Scientist: This site on a Rhizobium histidine kinase mixes charged side chains with greasy ones along its helices. How does a binder cover the hydrophobic parts without stranding charges away from water?

The target sequence is: MSEARIMSEENNSAHLSALAILEVRFPDEVMRVQQLIKIDETFRSMCEDLAAAVETLTHVDRLPESVRETRRQEYADLVDALVNEIHDAIRRSNVVVLRRPADRPKS

The starting minibinder, 91 residues long, is: NPAAREARREMNELIKRLIDRAKREIEDLIEQIKAIKESGGGAELGLSPGEARRSIATLIYQIRMIIIFVSILVYLLRRANERKVRRLLRA

Predicted structure:
Amino acid sequence: MSEARIMSEENNSAHLSALAILEVRFPDEVMRVQQLIKIDETFRSMCEDLAAAVETLTHVDRLPESVRETRRQEYADLVDALVNEIHDAIRRSNVVVLRRPADRPKS
Amino acid sequence: NPAAREARREMNELIKRLIDRAKREIEDLIEQIKAIKESGGGAELGLSPGEARRSIATLIYQIRMIIIFVSILVYLLRRANERKVRRLLRA
């Protein structure tokens, strides 16, 4: 119980950070993201990695000015790739869930 | 899900490319340090002893920062591979 709760609290912070990023990028998908974080371990893991990458990006300003912009861009590209992978996971989830025949077509 | 597998593969390839780029940047910085040392401590490059020391210190610091970046990339790649293994073991 205690160890699971401690790990849950650290993961909750990472999940909140990831949700904030994804809410900006995909505001219409926030409910789906919250749902997937609860039920899909692989999706949670991607969100945790997104949060880790973004946290690292916040430290880029401590780098020497001569390399700072290059490193900022490299991490931004990685963050964008993680965001796109997460978005693809959301889209795949929506297609599976929403791809029922909405109508039974009759002609 | 083939499309999800494709997206994961593409991200992993990006991470690998960033790691390879960072390794080449480290190698280039190491060669610059060697060039200063092999030039009589920078004298043949027109550097004072103080300028040579500061240049080498700057290059070493840049290498350390790139190593931190690479360490995080390696960590993220390892995490992605762990997710892949986890999926395979469930299958």

Colleague: We can compare variants, writing each swap for the binder and marking the kinase's residues as the target's. All structures and outcomes here are predictions, with no measurements behind them.

Scientist: What happens with R21I/Y61E/R90L?

Colleague: Arg21 forms a salt bridge with target Glu74, Tyr61 hydrogen-bonds to the backbone of target Arg62 and rests on target Pro64, and Arg90 grazes target Thr42. Computed binding goes down. No reliable pose emerges; losing those interactions may matter, but no single swap can be blamed.

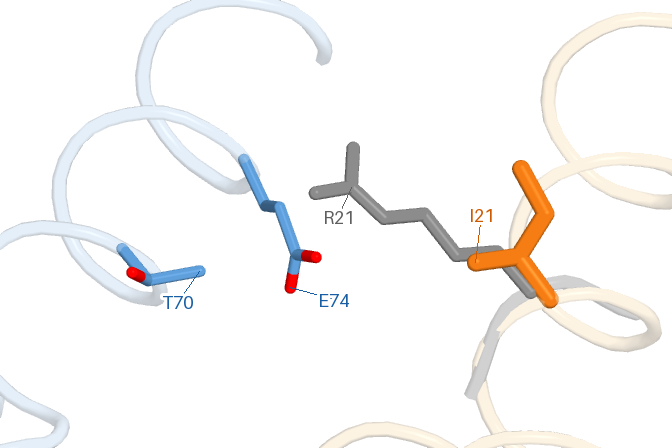
R21I is shown by target Thr70 and Glu74, with the old side chain gray, the new one orange and target residues blue. Only one of the repeated predictions is pictured each time, with dashes for its possible hydrogen bonds; the text follows the consensus of the predictions, so the two can differ.

Scientist: And L76K, again on the starting design?

Colleague: Leu76, on the binder's second helix, lies against target Asp49. The swap is predicted to impair binding. The complex is too uncertain to read, but the spot may need a hydrophobic side chain despite the nearby acid.

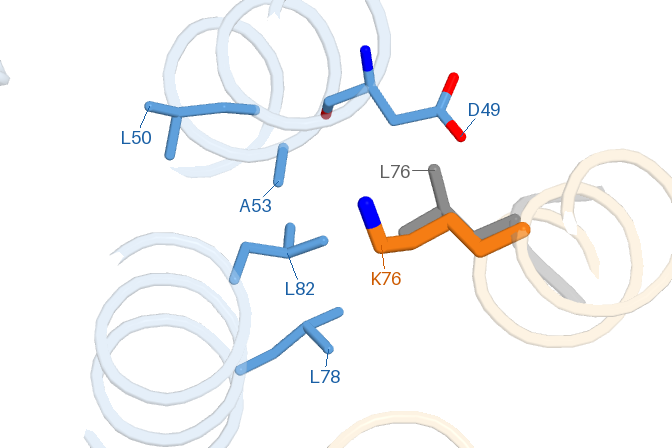
L76K is shown with target Asp49, Leu50, Ala53, Leu78 and Leu82.

Scientist: What about Q62D/R79P?

Colleague: Gln62 hydrogen-bonds to target Ser66, while Arg79 pairs with target Glu48 and Asp49. This is a predicted loss, with no dependable placement. Proline cannot form those salt bridges and lacks the backbone NH a helix uses, so it is a suspect.

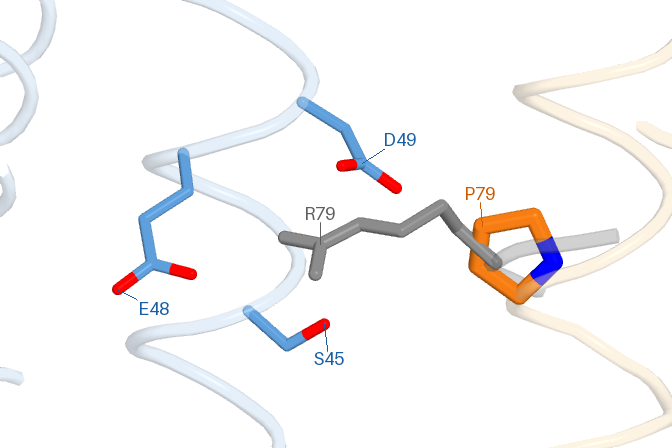
R79P appears beside target Ser45, Glu48 and Asp49.

Scientist: How does I60L fare?

Colleague: Ile60, on the second helix, has no lasting contact with the target. Computed binding is about the same, so the starting design stays. Leucine makes no steady contact either, which probably explains the tolerance.

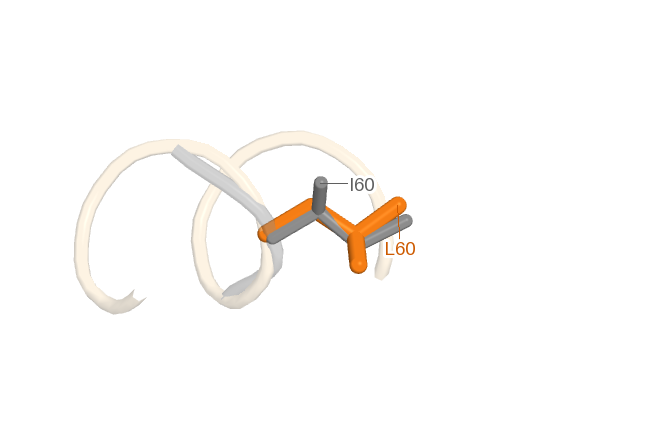
I60L is shown, with no target residue near enough to draw.

Scientist: And I66K?

Colleague: Ile66 sits against target Arg71. Computed binding goes down, and the binder has no clear position. Lysine plausibly replaces a nonpolar contact with repulsion between positive charges.

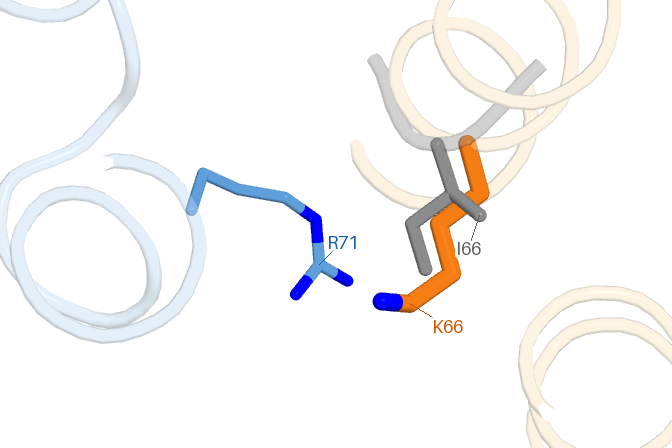
I66K appears beside target Arg71.

Scientist: What does Q62D do alone?

Colleague: It replaces the glutamine that bonds to target Ser66. The predicted gain is large, making this the best design so far. Asp62 rests on target Pro64; elsewhere Phe69 reaches target Val60, Arg86 hydrogen-bonds to target Thr42, and Arg87 pairs with target Glu85. The shorter side chain may let the whole helix seat better. This also points to proline as the cause of the Q62D/R79P loss.

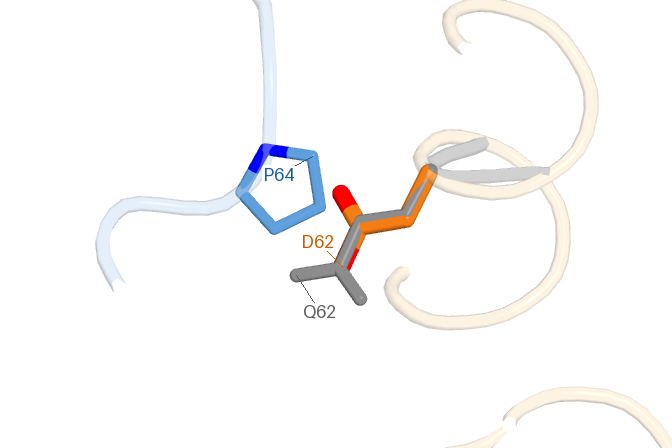
Q62D is shown with target Pro64.

Scientist: With Asp62 carried forward, what about R90A?

Colleague: Arg90, near the binder's end, only brushes target Asp40 and Thr42. Predicted binding holds level, and the swap is not kept. Alanine has no steady partner, suggesting those glancing contacts contribute little.

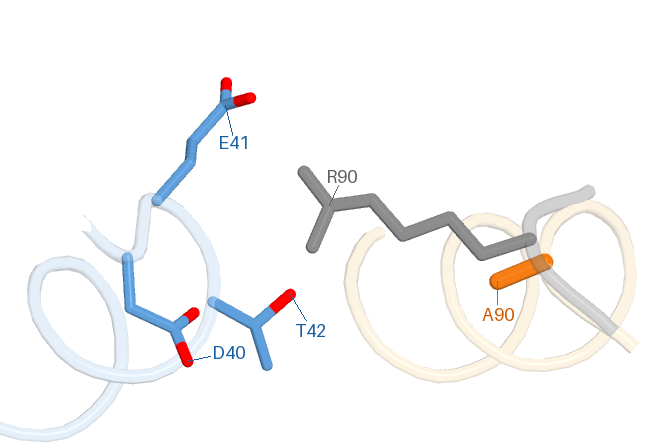
R90A appears near target Asp40, Glu41 and Thr42.

Scientist: And D62R?

Colleague: This reverses the charge of the residue lying on target Pro64. Computed binding goes down sharply. The binder's Arg62 finds no stable contact, and Arg86 loses its hydrogen bond to target Thr42. A long, positive side chain may fit poorly by this loop, which carries the target's own Arg62.

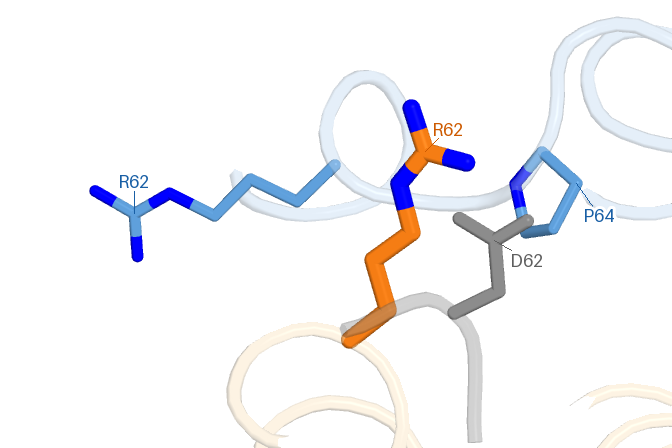
D62R is shown with target Arg62 and Pro64.

Scientist: What about its neighbor, with Y61W?

Colleague: In the best design so far, Tyr61 just skims target Arg62. The prediction is essentially unchanged, so tyrosine stays. Tryptophan skims the same residue, and its larger ring apparently finds nothing more to cover.

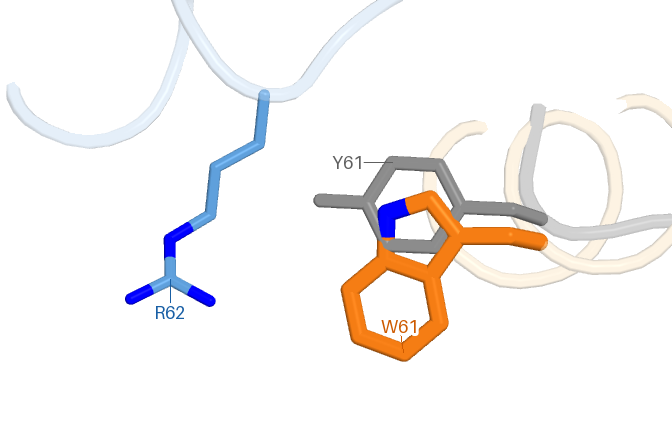
Y61W appears beside target Arg62.

Scientist: How does F69A/R87Y turn out?

Colleague: Phe69 nestles among target Thr56, His59, Val60, Leu63, Arg71 and Tyr75, and Arg87 bridges to target Glu85. The pair is predicted to impair binding severely, leaving no trustworthy pose. Alanine cannot fill the ring's space and tyrosine lacks arginine's charge, but this trial cannot separate those costs.

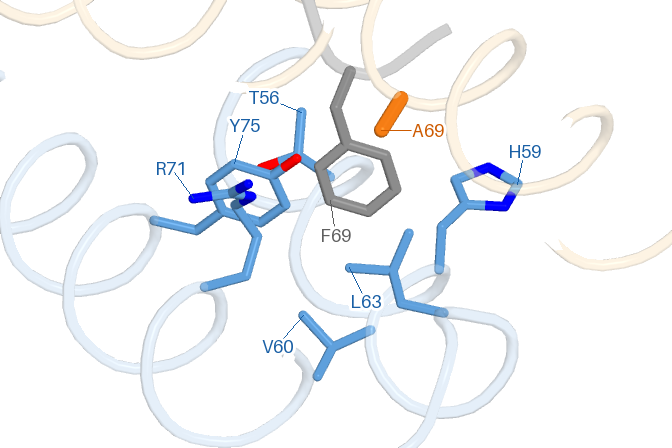
F69A is shown among target Thr56, His59, Val60, Leu63, Arg71 and Tyr75.

Scientist: And A3E/R21K/R90A?

Colleague: On the first helix, Ala3 has no steady partner, while Arg21 both touches and pairs with target Glu74. Arg90 still brushes the site's edge. Computed binding goes up, and all three swaps are carried forward. Lys21 keeps the salt bridge, and neither Glu3 nor Ala90 holds on to the target, so the contacts don't explain the gain.

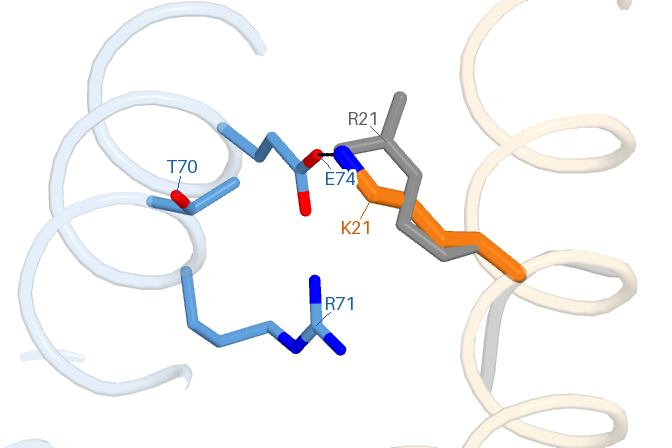
R21K appears with target Thr70, Arg71 and Glu74.

Scientist: What comes of E25D/R86Y/R87N?

Colleague: Glu25 touches target Val67 and pairs with target Arg71. Arg86 engages target Glu41 and Thr42, and Arg87 pairs with target Glu85. The result is a large predicted loss, without a credible pose. Shortening the acid and removing both positive charges could undo salt bridges at both ends of the interface, though each swap's share is unknown.

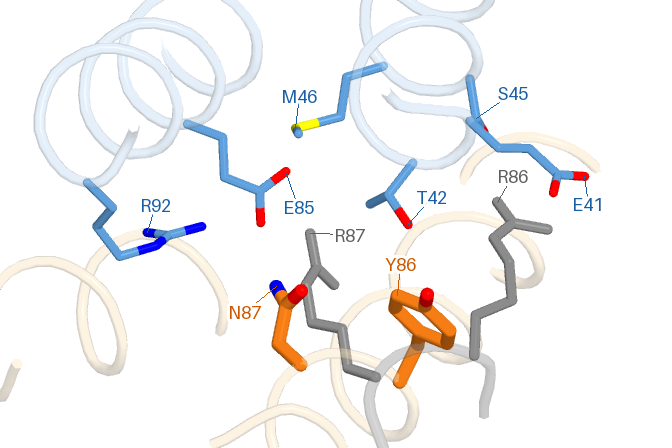
R86Y/R87N is shown with target Glu41, Thr42, Ser45, Met46, Glu85 and Arg92.

Scientist: And A4E/F69L/R83Y?

Colleague: Ala4 grazes target Arg92, and Phe69 fills its pocket. Arg83 lies along target Thr42, Ser45 and Met46, hydrogen-bonding to that serine and pairing with target Asp49. Computed binding goes down a long way. The binder shifts pose: Leu69 meets target Glu74, Tyr75 and Leu78, Tyr83 meets target Thr42 and Ala89, and Glu4 has no steady contact. Two anchors are probably disturbed together, so neither takes sole blame.

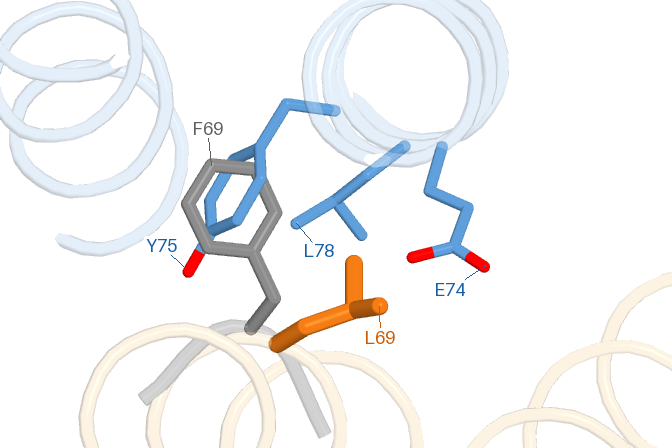
F69L appears with target Glu74, Tyr75 and Leu78.

Scientist: What about N1W/R86L?

Colleague: Asn1, at the binder's tip, lightly touches target Arg92. Arg86 has its salt bridge to target Glu41 and hydrogen bond to target Thr42. These swaps are predicted to impair binding. Trp1 finds no lasting partner, Leu86 only grazes target Thr42, and Arg83 loses part of its contact with target Ser45. Leucine's inability to make polar bonds is a likely reason, though it is not isolated.

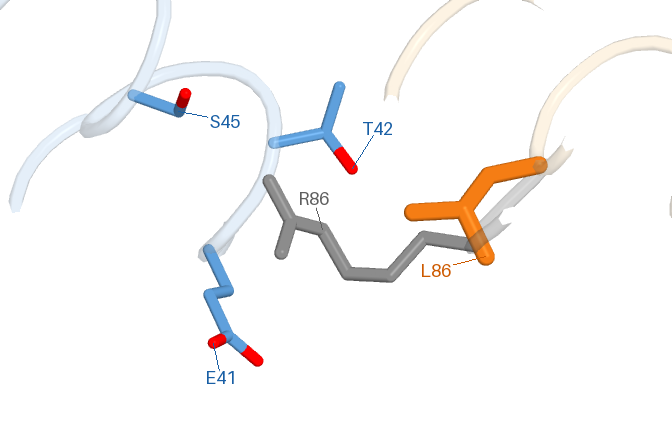
R86L is shown by target Glu41, Thr42 and Ser45.

Scientist: How does K21R/D62I do?

Colleague: Lys21 pairs with target Glu74, and Asp62 lies on target Pro64. Computed binding goes up greatly, and this becomes the best design so far. Arg21 keeps the bridge and touches target Thr70, while Ile62 stays on the proline. Ile66, Val70 and Leu73 gain contacts with target Val67, Arg71 and Glu74 respectively, although the binder's Arg8 and Met11 lose some. Isoleucine may suit proline's nonpolar ring better than a carboxylate does.

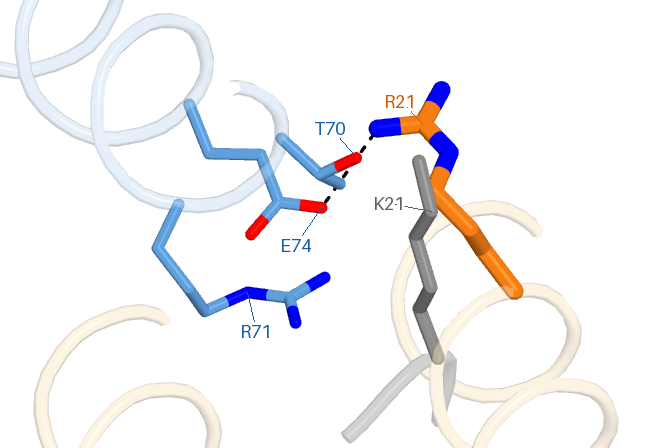
K21R appears beside target Thr70, Arg71 and Glu74.

Scientist: And R21K alone on that design?

Colleague: Arg21 touches target Thr70 and pairs with target Glu74. Predicted binding scarcely moves, so arginine stays. Lysine makes both contacts too, which suggests either positive residue serves and the preceding gain belongs mainly to D62I.

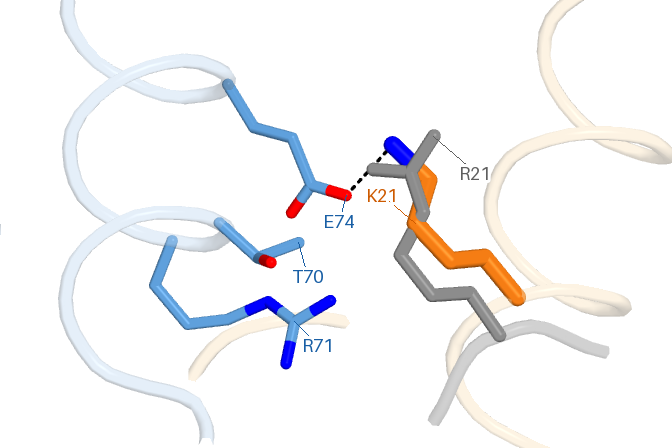
R21K is shown with target Thr70, Arg71 and Glu74.

Scientist: Which design is best overall?

Colleague: The one from the K21R/D62I trial, which differs from the start by A3E/Q62I/R90A. It is predicted to bind far better than the start, and its interface is modelled confidently.

Its sequence is: NPEAREARREMNELIKRLIDRAKREIEDLIEQIKAIKESGGGAELGLSPGEARRSIATLIYIIRMIIIFVSILVYLLRRANERKVRRLLAA

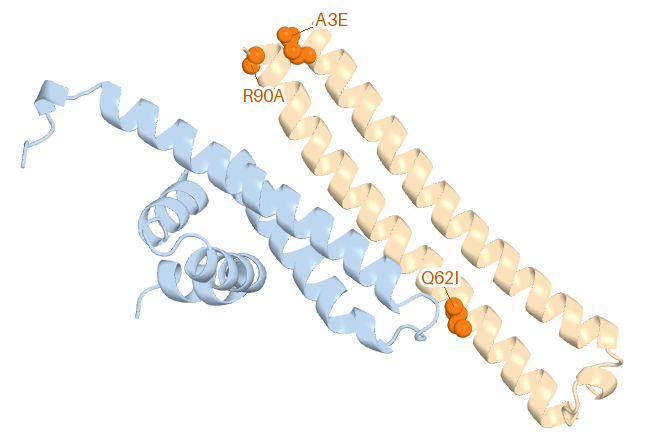
The whole final complex is shown with the target pale blue, the binder pale orange and side chains that differ from the start as orange spheres.

Scientist: So what does this target want from a binder?

Colleague: The predictions favor a hydrophobic stripe along the second helix. Ile62, Met65 and Ile66 cover the target loop at Pro64, Leu63 and Val67. Phe69 fills the pocket by target Val60 and Tyr75, and Leu73, Leu76 and Leu77 gather around target Leu78. Position 62 gives the clearest ranking: isoleucine leads, aspartate beats glutamine, and arginine falls far below aspartate.

Around that stripe, they favor complementary charges: arginine or lysine at 21 for target Glu74, Glu25 for target Arg71, and arginines at 79, 83, 86 and 87 for target Asp49, Glu41 and Glu85. Support for these charges and for Phe69 comes largely from modelled contacts and combined swaps, so their individual importance is less certain.

The predictions argue against lysine at 66 or 76, proline at 79, and combinations that shrink Phe69 or strip out the salt bridges. Positions 60, 61 and 90 make little contact and tolerate the single swaps tried there.